# Designing a minibinder for stage III sporulation protein D

Our target is stage III sporulation protein D, from Eubacteriales.

Target sequence: MNDYIEARVKEVAQYIIDTDATVREAAKKFGVGRNTIYLDITERLKEINPLMQAEISLILKSHKSEMHIRGGISTKSKFKGGQSL

Starting binder: DLFEGLTPSERRELRELLRRIRRSQRRNERKVRRALRRYKRAVKKFRKDKGNREKNERRAETAERLLILAILRILVHTLYDIQQVLELLEKFQQ

Co-folded model of the target and the binder:
């Protein structure tokens, strides 16, 4: 793994840790594909800093679980959110 | 005195690292509190609303999982913070 790739992997990982960014948001921030981000923060990061990778794994699992909760309640389409009586 | 024997530049680096650690600890603590509140509400609804028992059970299990993940994240991030401090102090001894 060359020094440029290692530096990018660390920077991407730190961004996700600091902001709880999704893979999609990180891909947009760094101007690379989502598959590149995923490889950076899984296999590549594990070789560089296993503790950072472990935290990233917890963040990604939280995003997956949160999709189930967030999808259950929305004020935009539910009832009074669009009413200005 | 933790800072005794450090150069002004080294003291600045250590203060910046400690400030970052305090900030991230506060953020992670807020996430645990929010996850705990969500879990308590989900358990209360599961106990009260018997008409949607299976749905409410799944939501309570998800909220519990999120709480556990938030707690585990504090533990992992604390180990990362310790690693950063040790690496910085090792750098200062070179």
């Amino acid at each position: 793994m060359n020094d440029y790739i290692e530096a990018r992997v660390k920077e991407v990982a730190q961004y996700i840790i600091d902001t709880d960014a999704t893979v999609r948001e990180a891909a947009k921030k760094f101007g690379v594909g989502r598959n590149t981000i995923y490889l950076d923060i899984t296999e590549r990061l594990k070789e560089i800093n296993p503790l950072m990778q472990a935290e990233i794994s917890l963040i990604l699992k939280s995003h997956k679980s949160e999709m189930h909760i967030r999808g259950g309640i929305s004020t935009k389409s539910k009832f009074k959110g669009g009413q200005s009586l | 005195d933790l800072f005794e024997g450090l150069t002004p530049s080294e003291r600045r680096e250590l203060r910046e690292l400690l400030r970052r650690i305090r900030r991230s600890q506060r953020r992670n603590e807020r996430k645990v509190r929010r996850a705990l509140r969500r879990y308590k509400r989900a358990v209360k609804k599961f106990r009260k609303d018997k008409g949607n028992r299976e749905k409410n059970e799944r939501r309570a299990e998800t909220a519990e999982r999120l709480l556990i993940l938030a707690i585990l994240r504090i533990l992992v991030h604390t180990l990362y913070d310790i690693q950063q401090v040790l690496e910085l102090l090792e750098k200062f001894q070179q």

Every structure and effect we discuss comes from computational prediction, and none has been confirmed by experiment.

## S24T

We begin with S24T, in the binder's first helix, and predicted affinity falls far below that of the starting design, our running best. S24 has no lasting contact with the target, and with threonine the complex cannot be modelled reliably. Threonine's branched side chain suits a helix rather poorly, but the contacts do not explain so large a drop.

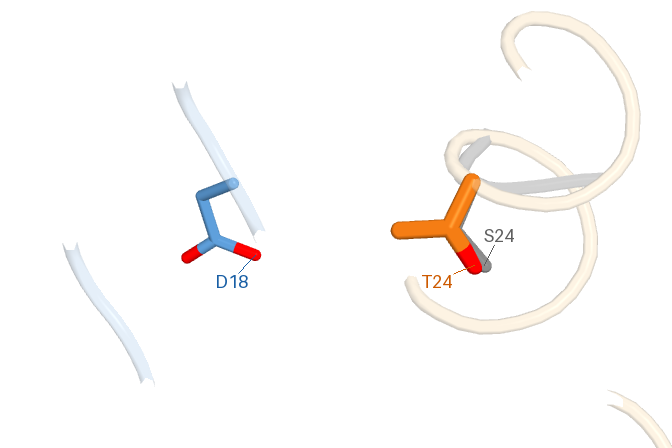
S24T near target D18, with the variant laid onto the earlier pose, the old side chain gray, the new one orange and the target's residues blue. These views use one predicted model apiece and draw its polar contacts as dashes; the discussion ignores those that don't recur across predictions.

## L66W

With L66W, the binder is predicted to hold the target far less tightly. L66, in the binder's second helix, rests against target S62, S65 and E66. Tryptophan leaves the binding arrangement uncertain, perhaps because its rigid double ring needs more room than this patch offers.

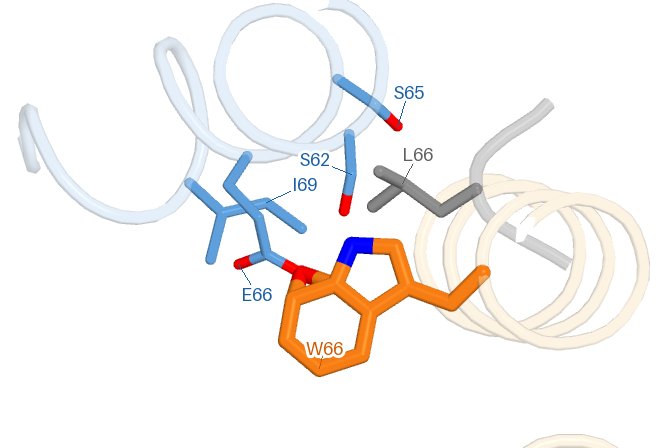
L66W beside target S62, S65, E66 and I69.

## R73K

After R73K, we expect a large loss in affinity. R73, also in the binder's second helix, forms salt bridges with target D20 and E55, hydrogen-bonds to the backbone of target I17, and lies against E55 and I59. Lysine holds none of these contacts, and the binder sits differently. The charge is unchanged, so the likely loss is arginine's broad guanidinium group, which can reach several partners at once.

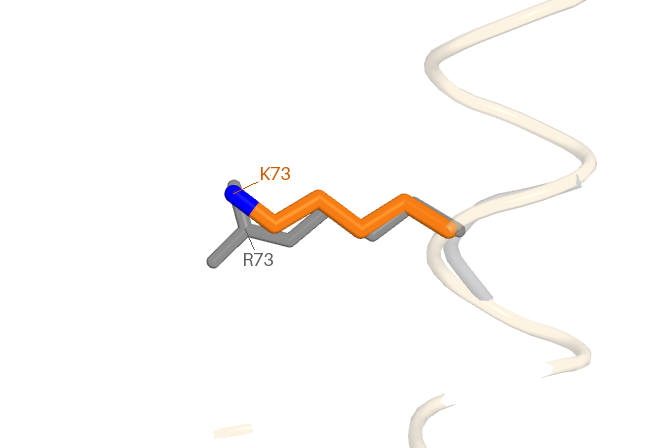
R73K, with the old binder laid onto the new pose and no target residue close enough to draw.

## R73A

The predicted verdict on R73A is strongly detrimental. Alanine removes both the charge and the long side chain, the position loses touch with the target, and the pose again shifts. Together with the lysine result, this suggests that arginine's network of contacts helps fix the binder's orientation.

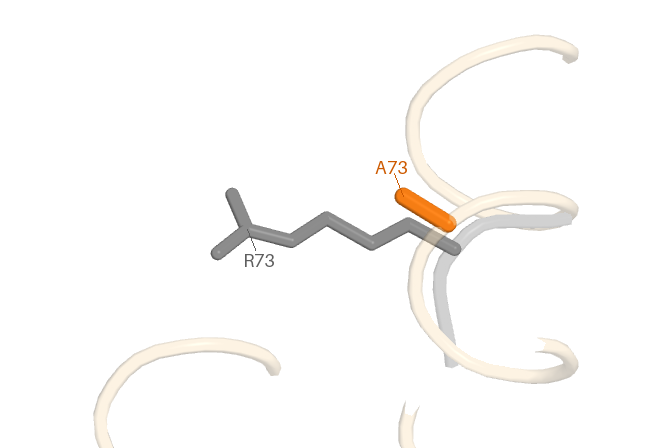
R73A, with the old binder laid onto the new pose and no target residue in drawing range.

## Y80K

Y80K is likely a major setback for predicted binding. Y80, further along the binder's second helix, hydrogen-bonds to target Q14 and leans on target M52. Lysine keeps neither contact, and the binder takes up another position. A charged tip is plausibly a poor partner for the greasy methionine.

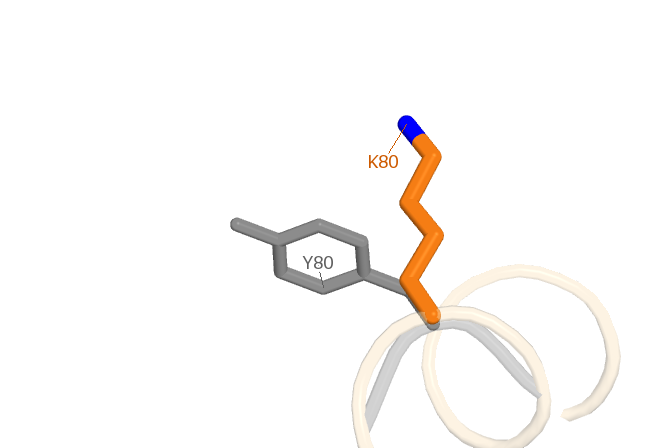
Y80K, with the old binder laid onto the new pose and no target residue nearby.

## L69V

Next comes L69V, predicted to be much looser than the running best. Binder L69 nestles against target K61 and S62, and with valine no dependable arrangement emerges. Both side chains are hydrophobic, but valine is shorter and branches next to the backbone, so it may fall short of the target or unsettle the helix.

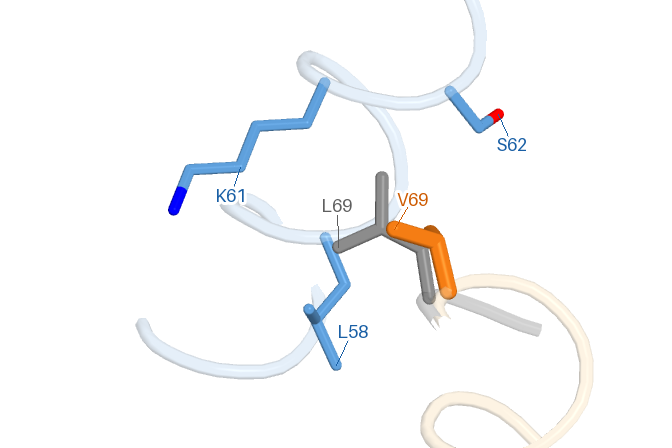
L69V beside target L58, K61 and S62.

## R73K and L79K

This step combines R73K with L79K, and computed affinity drops sharply. Besides disturbing the arginine network, we put a charge where binder L79 meets target L51, and the placement becomes unreliable. R73K was already very damaging alone, so we cannot tell what L79K adds.

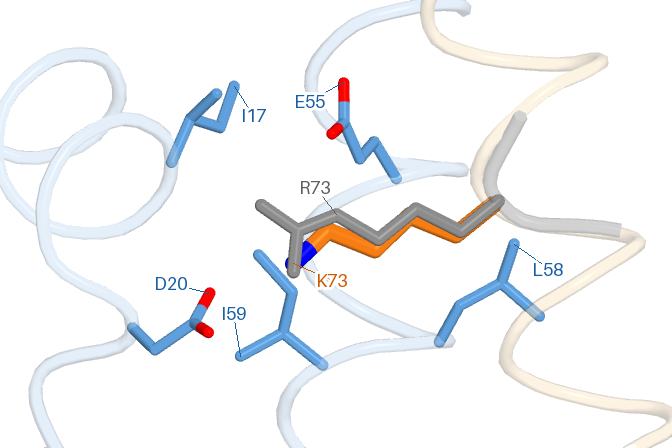
R73K in the variant laid onto the earlier pose, with target I17, D20, E55, L58 and I59.

## L79F

With L79F, the modelled binder appears to bind far less tightly. The original contact pairs two leucines, binder L79 and target L51. Phenylalanine is hydrophobic too, yet the complex no longer resolves clearly. Its flat, larger ring may be the wrong shape here.

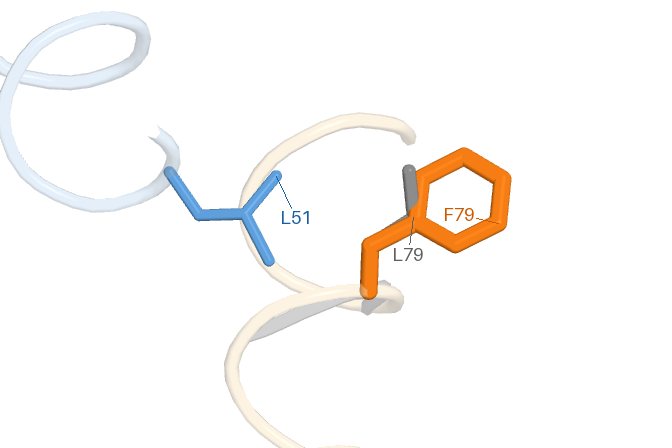
L79F in the variant laid onto the earlier pose, next to target L51.

## L79V

After L79V, the prediction is a steep loss in affinity. This smaller side chain also leaves the pose in doubt, and it may not reach target L51. Since both a larger and a smaller hydrophobe fare badly, we can infer that leucine's particular shape matters.

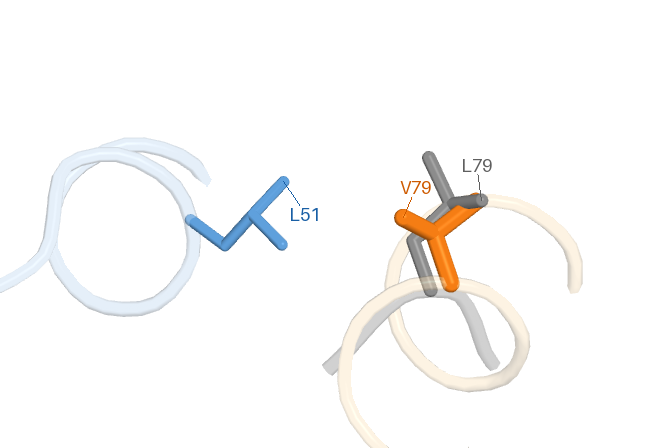
L79V in the variant laid onto the earlier pose, next to target L51.

## L66R

For L66R, the computed verdict is heavily detrimental. You might imagine arginine pairing with target E66, but the fit that leucine has with target S62, S65 and E66 gives way to an uncertain complex. Arginine and tryptophan are both larger than leucine, so crowding could account for both results.

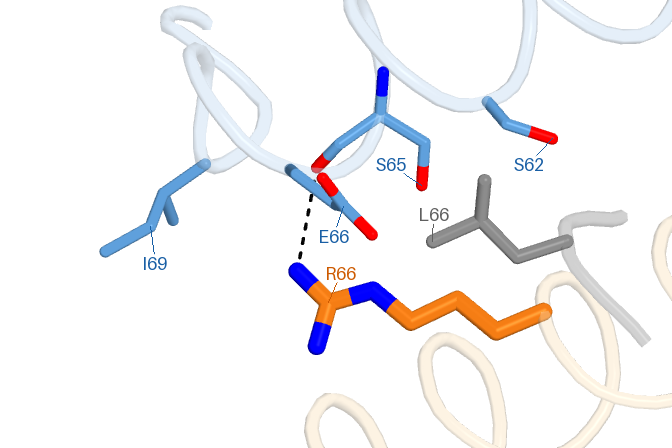
L66R beside target S62, S65, E66 and I69.

## R38L

R38L is predicted to be an improvement. Position 38 lies in the binder's first helix, and neither arginine nor leucine there keeps contact with the target. The differences appear elsewhere: binder Y80 gains contact with target L51 and gives up its hydrogen bond to target Q14, while binder Q83 gains one to target N49.

The effect seems indirect. Removing a charge from this very basic helix may alter how the binder settles, though the contacts cannot establish that. We carry R38L forward in the running best.

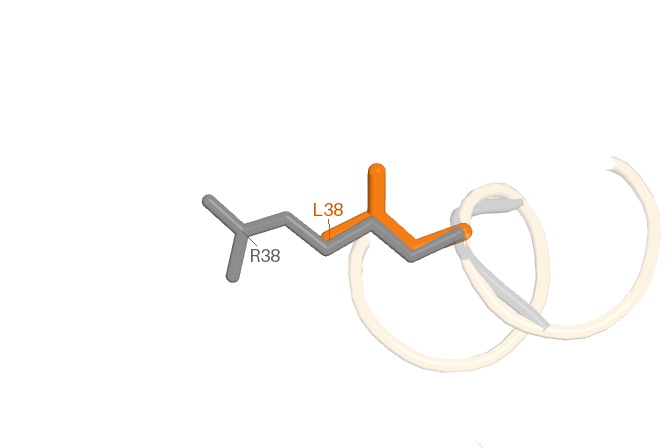
R38L, with the old binder laid onto the new pose and no target residue close enough to show.

## R65Y and Y80L

Now take R65Y with Y80L, a pair predicted to be tighter than the running best. At binder position 65, arginine's hydrogen bond to target S65 gives way to a tyrosine resting against that serine. At binder position 80, tyrosine had been touching target N49, L51 and M52, and leucine keeps the two hydrophobic partners, L51 and M52.

Leucine is a natural match for that nonpolar patch, and tyrosine offers a broad packing surface at position 65. Because the changes arrive together, neither can take the credit alone. Both join R38L in the running best.

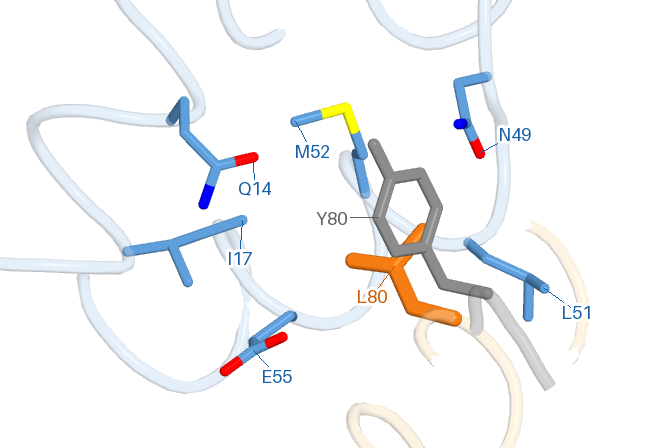
Y80L among target Q14, I17, N49, L51, M52 and E55.

## A63G

With A63G, predicted affinity decreases relative to the running best. Neither residue at this position in the binder's second helix has a persistent target contact. Glycine makes a backbone more flexible, so it may weaken the helix that presents neighboring T62 and L66 to the target. We keep alanine.

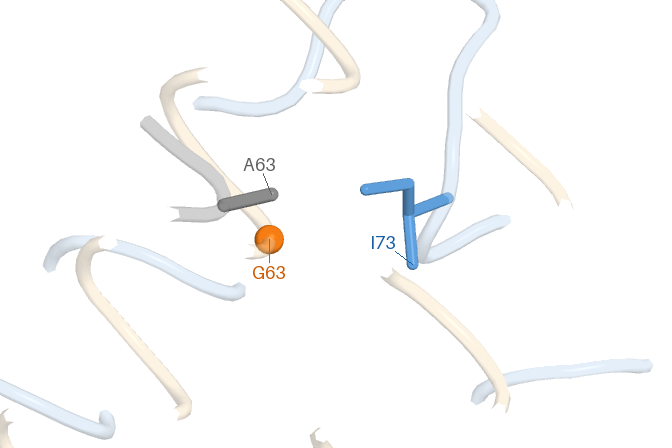
A63G near target I73.

## R58Y

With R58Y, the binder is expected to bind about as tightly as before. R58, in the binder's second helix, makes no regular contact, whereas tyrosine reaches target H68. Aromatic rings can pair favorably, but this added contact at the edge of the interface brings no clear predicted gain. The running best stays as it is.

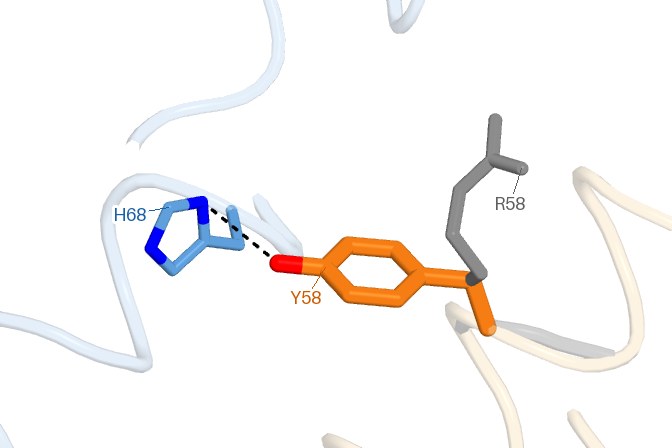
R58Y and target H68, with the old binder laid onto the new pose.

## Y65D and L80N

After Y65D and L80N, we expect a loss in affinity relative to the running best. The short, charged aspartate loses tyrosine's contact with target S65. Asparagine still touches target L51 and M52, and it adds hydrogen bonds to their backbone and to target E55.

So new hydrogen bonds do not guarantee a better design. Burying a polar amide means stripping away its water, which may offset the new bonds, or the loss at binder position 65 may dominate. This step cannot separate the two, and we keep neither change.

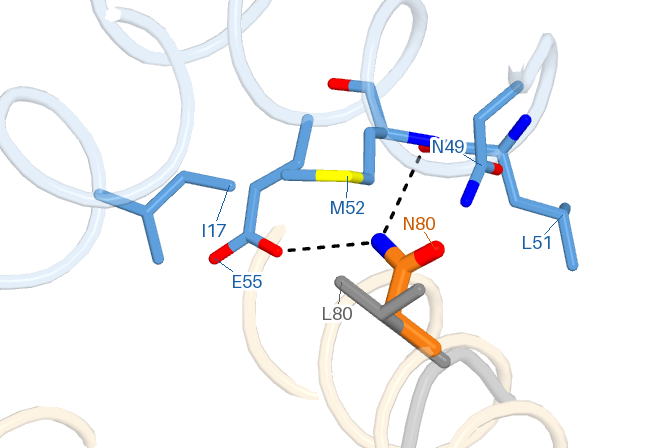
L80N among target I17, N49, L51, M52 and E55.

## K45R

The predicted verdict on K45R is inconsequential. This change preserves a positive charge in the binder's first helix, and neither side chain engages the target, which fits the lack of effect. We leave lysine in place.

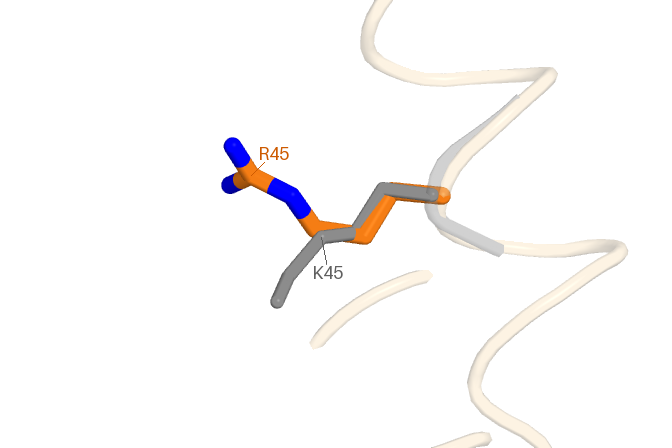
K45R, with the old binder laid onto the new pose and no target residue near enough to draw.

## R34E and K45R

R34E together with K45R is likely a wash for predicted affinity. Both positions are in the binder's first helix and stay out of sustained contact with the target, although binder Q84 picks up a hydrogen bond to target Q14. K45R alone made little difference, so the charge reversal at position 34 seems tolerated too. Neither change is carried forward.

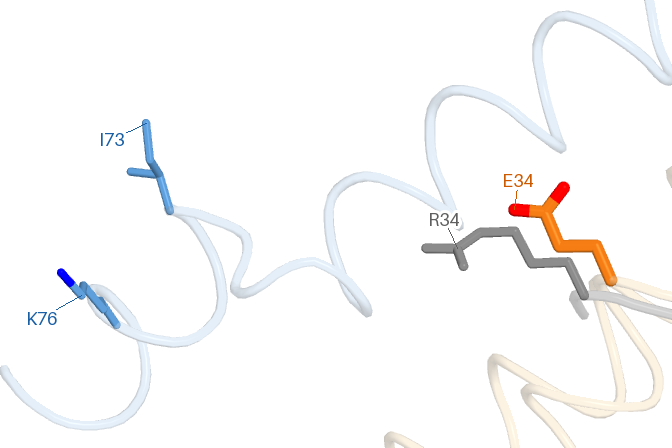
R34E near target I73 and K76.

## The resulting design

The best design overall carries R38L, R65Y and Y80L. Its predicted binding is far better than that of the starting design, and its interface is modelled with confidence.

Final binder: DLFEGLTPSERRELRELLRRIRRSQRRNERKVRRALRLYKRAVKKFRKDKGNREKNERRAETAEYLLILAILRILVHTLLDIQQVLELLEKFQQ

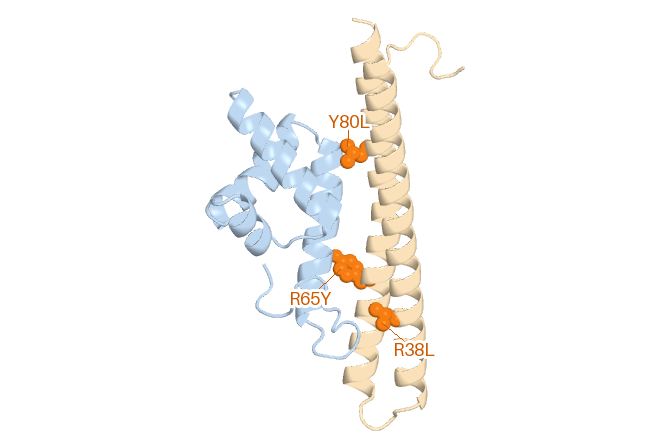
The whole final complex, with the target pale blue, the binder pale orange, and the side chains that differ from the start as orange spheres.

## What this target wants from a binder

The predictions favor a binder whose second helix lays a stripe of mostly hydrophobic side chains along the target, from L51 to I69. Binder L66 meets target S62, S65 and E66, binder L69 meets target K61 and S62, and binder L79 meets target L51. Leucine is preferred over every replacement tried at these three positions. Binder T62, L72 and V76 complete the stripe, though we have not varied them.

Beside that stripe, the predictions favor arginine at binder position 73, where it links target D20, E55 and the backbone of I17. Even lysine does not substitute. Further polar contacts, not tested directly, join binder H77 to target E55, binder Q83 to target N49, and binder R27 and K31 to target D18 and D20, respectively.

Tyrosine at binder position 65 and leucine at 80 are favored as a pair, covering target S65 and the L51 and M52 patch. Away from the interface, leucine is favored at binder position 38, while the changes tried at 34, 45 and 58 make little difference.

The predictions argue against resizing the leucines at binder positions 66, 69 and 79, placing lysine at 80, or combining aspartate at 65 with asparagine at 80. They also disfavor threonine at binder position 24 and glycine at 63, so even a residue that makes no target contact deserves care.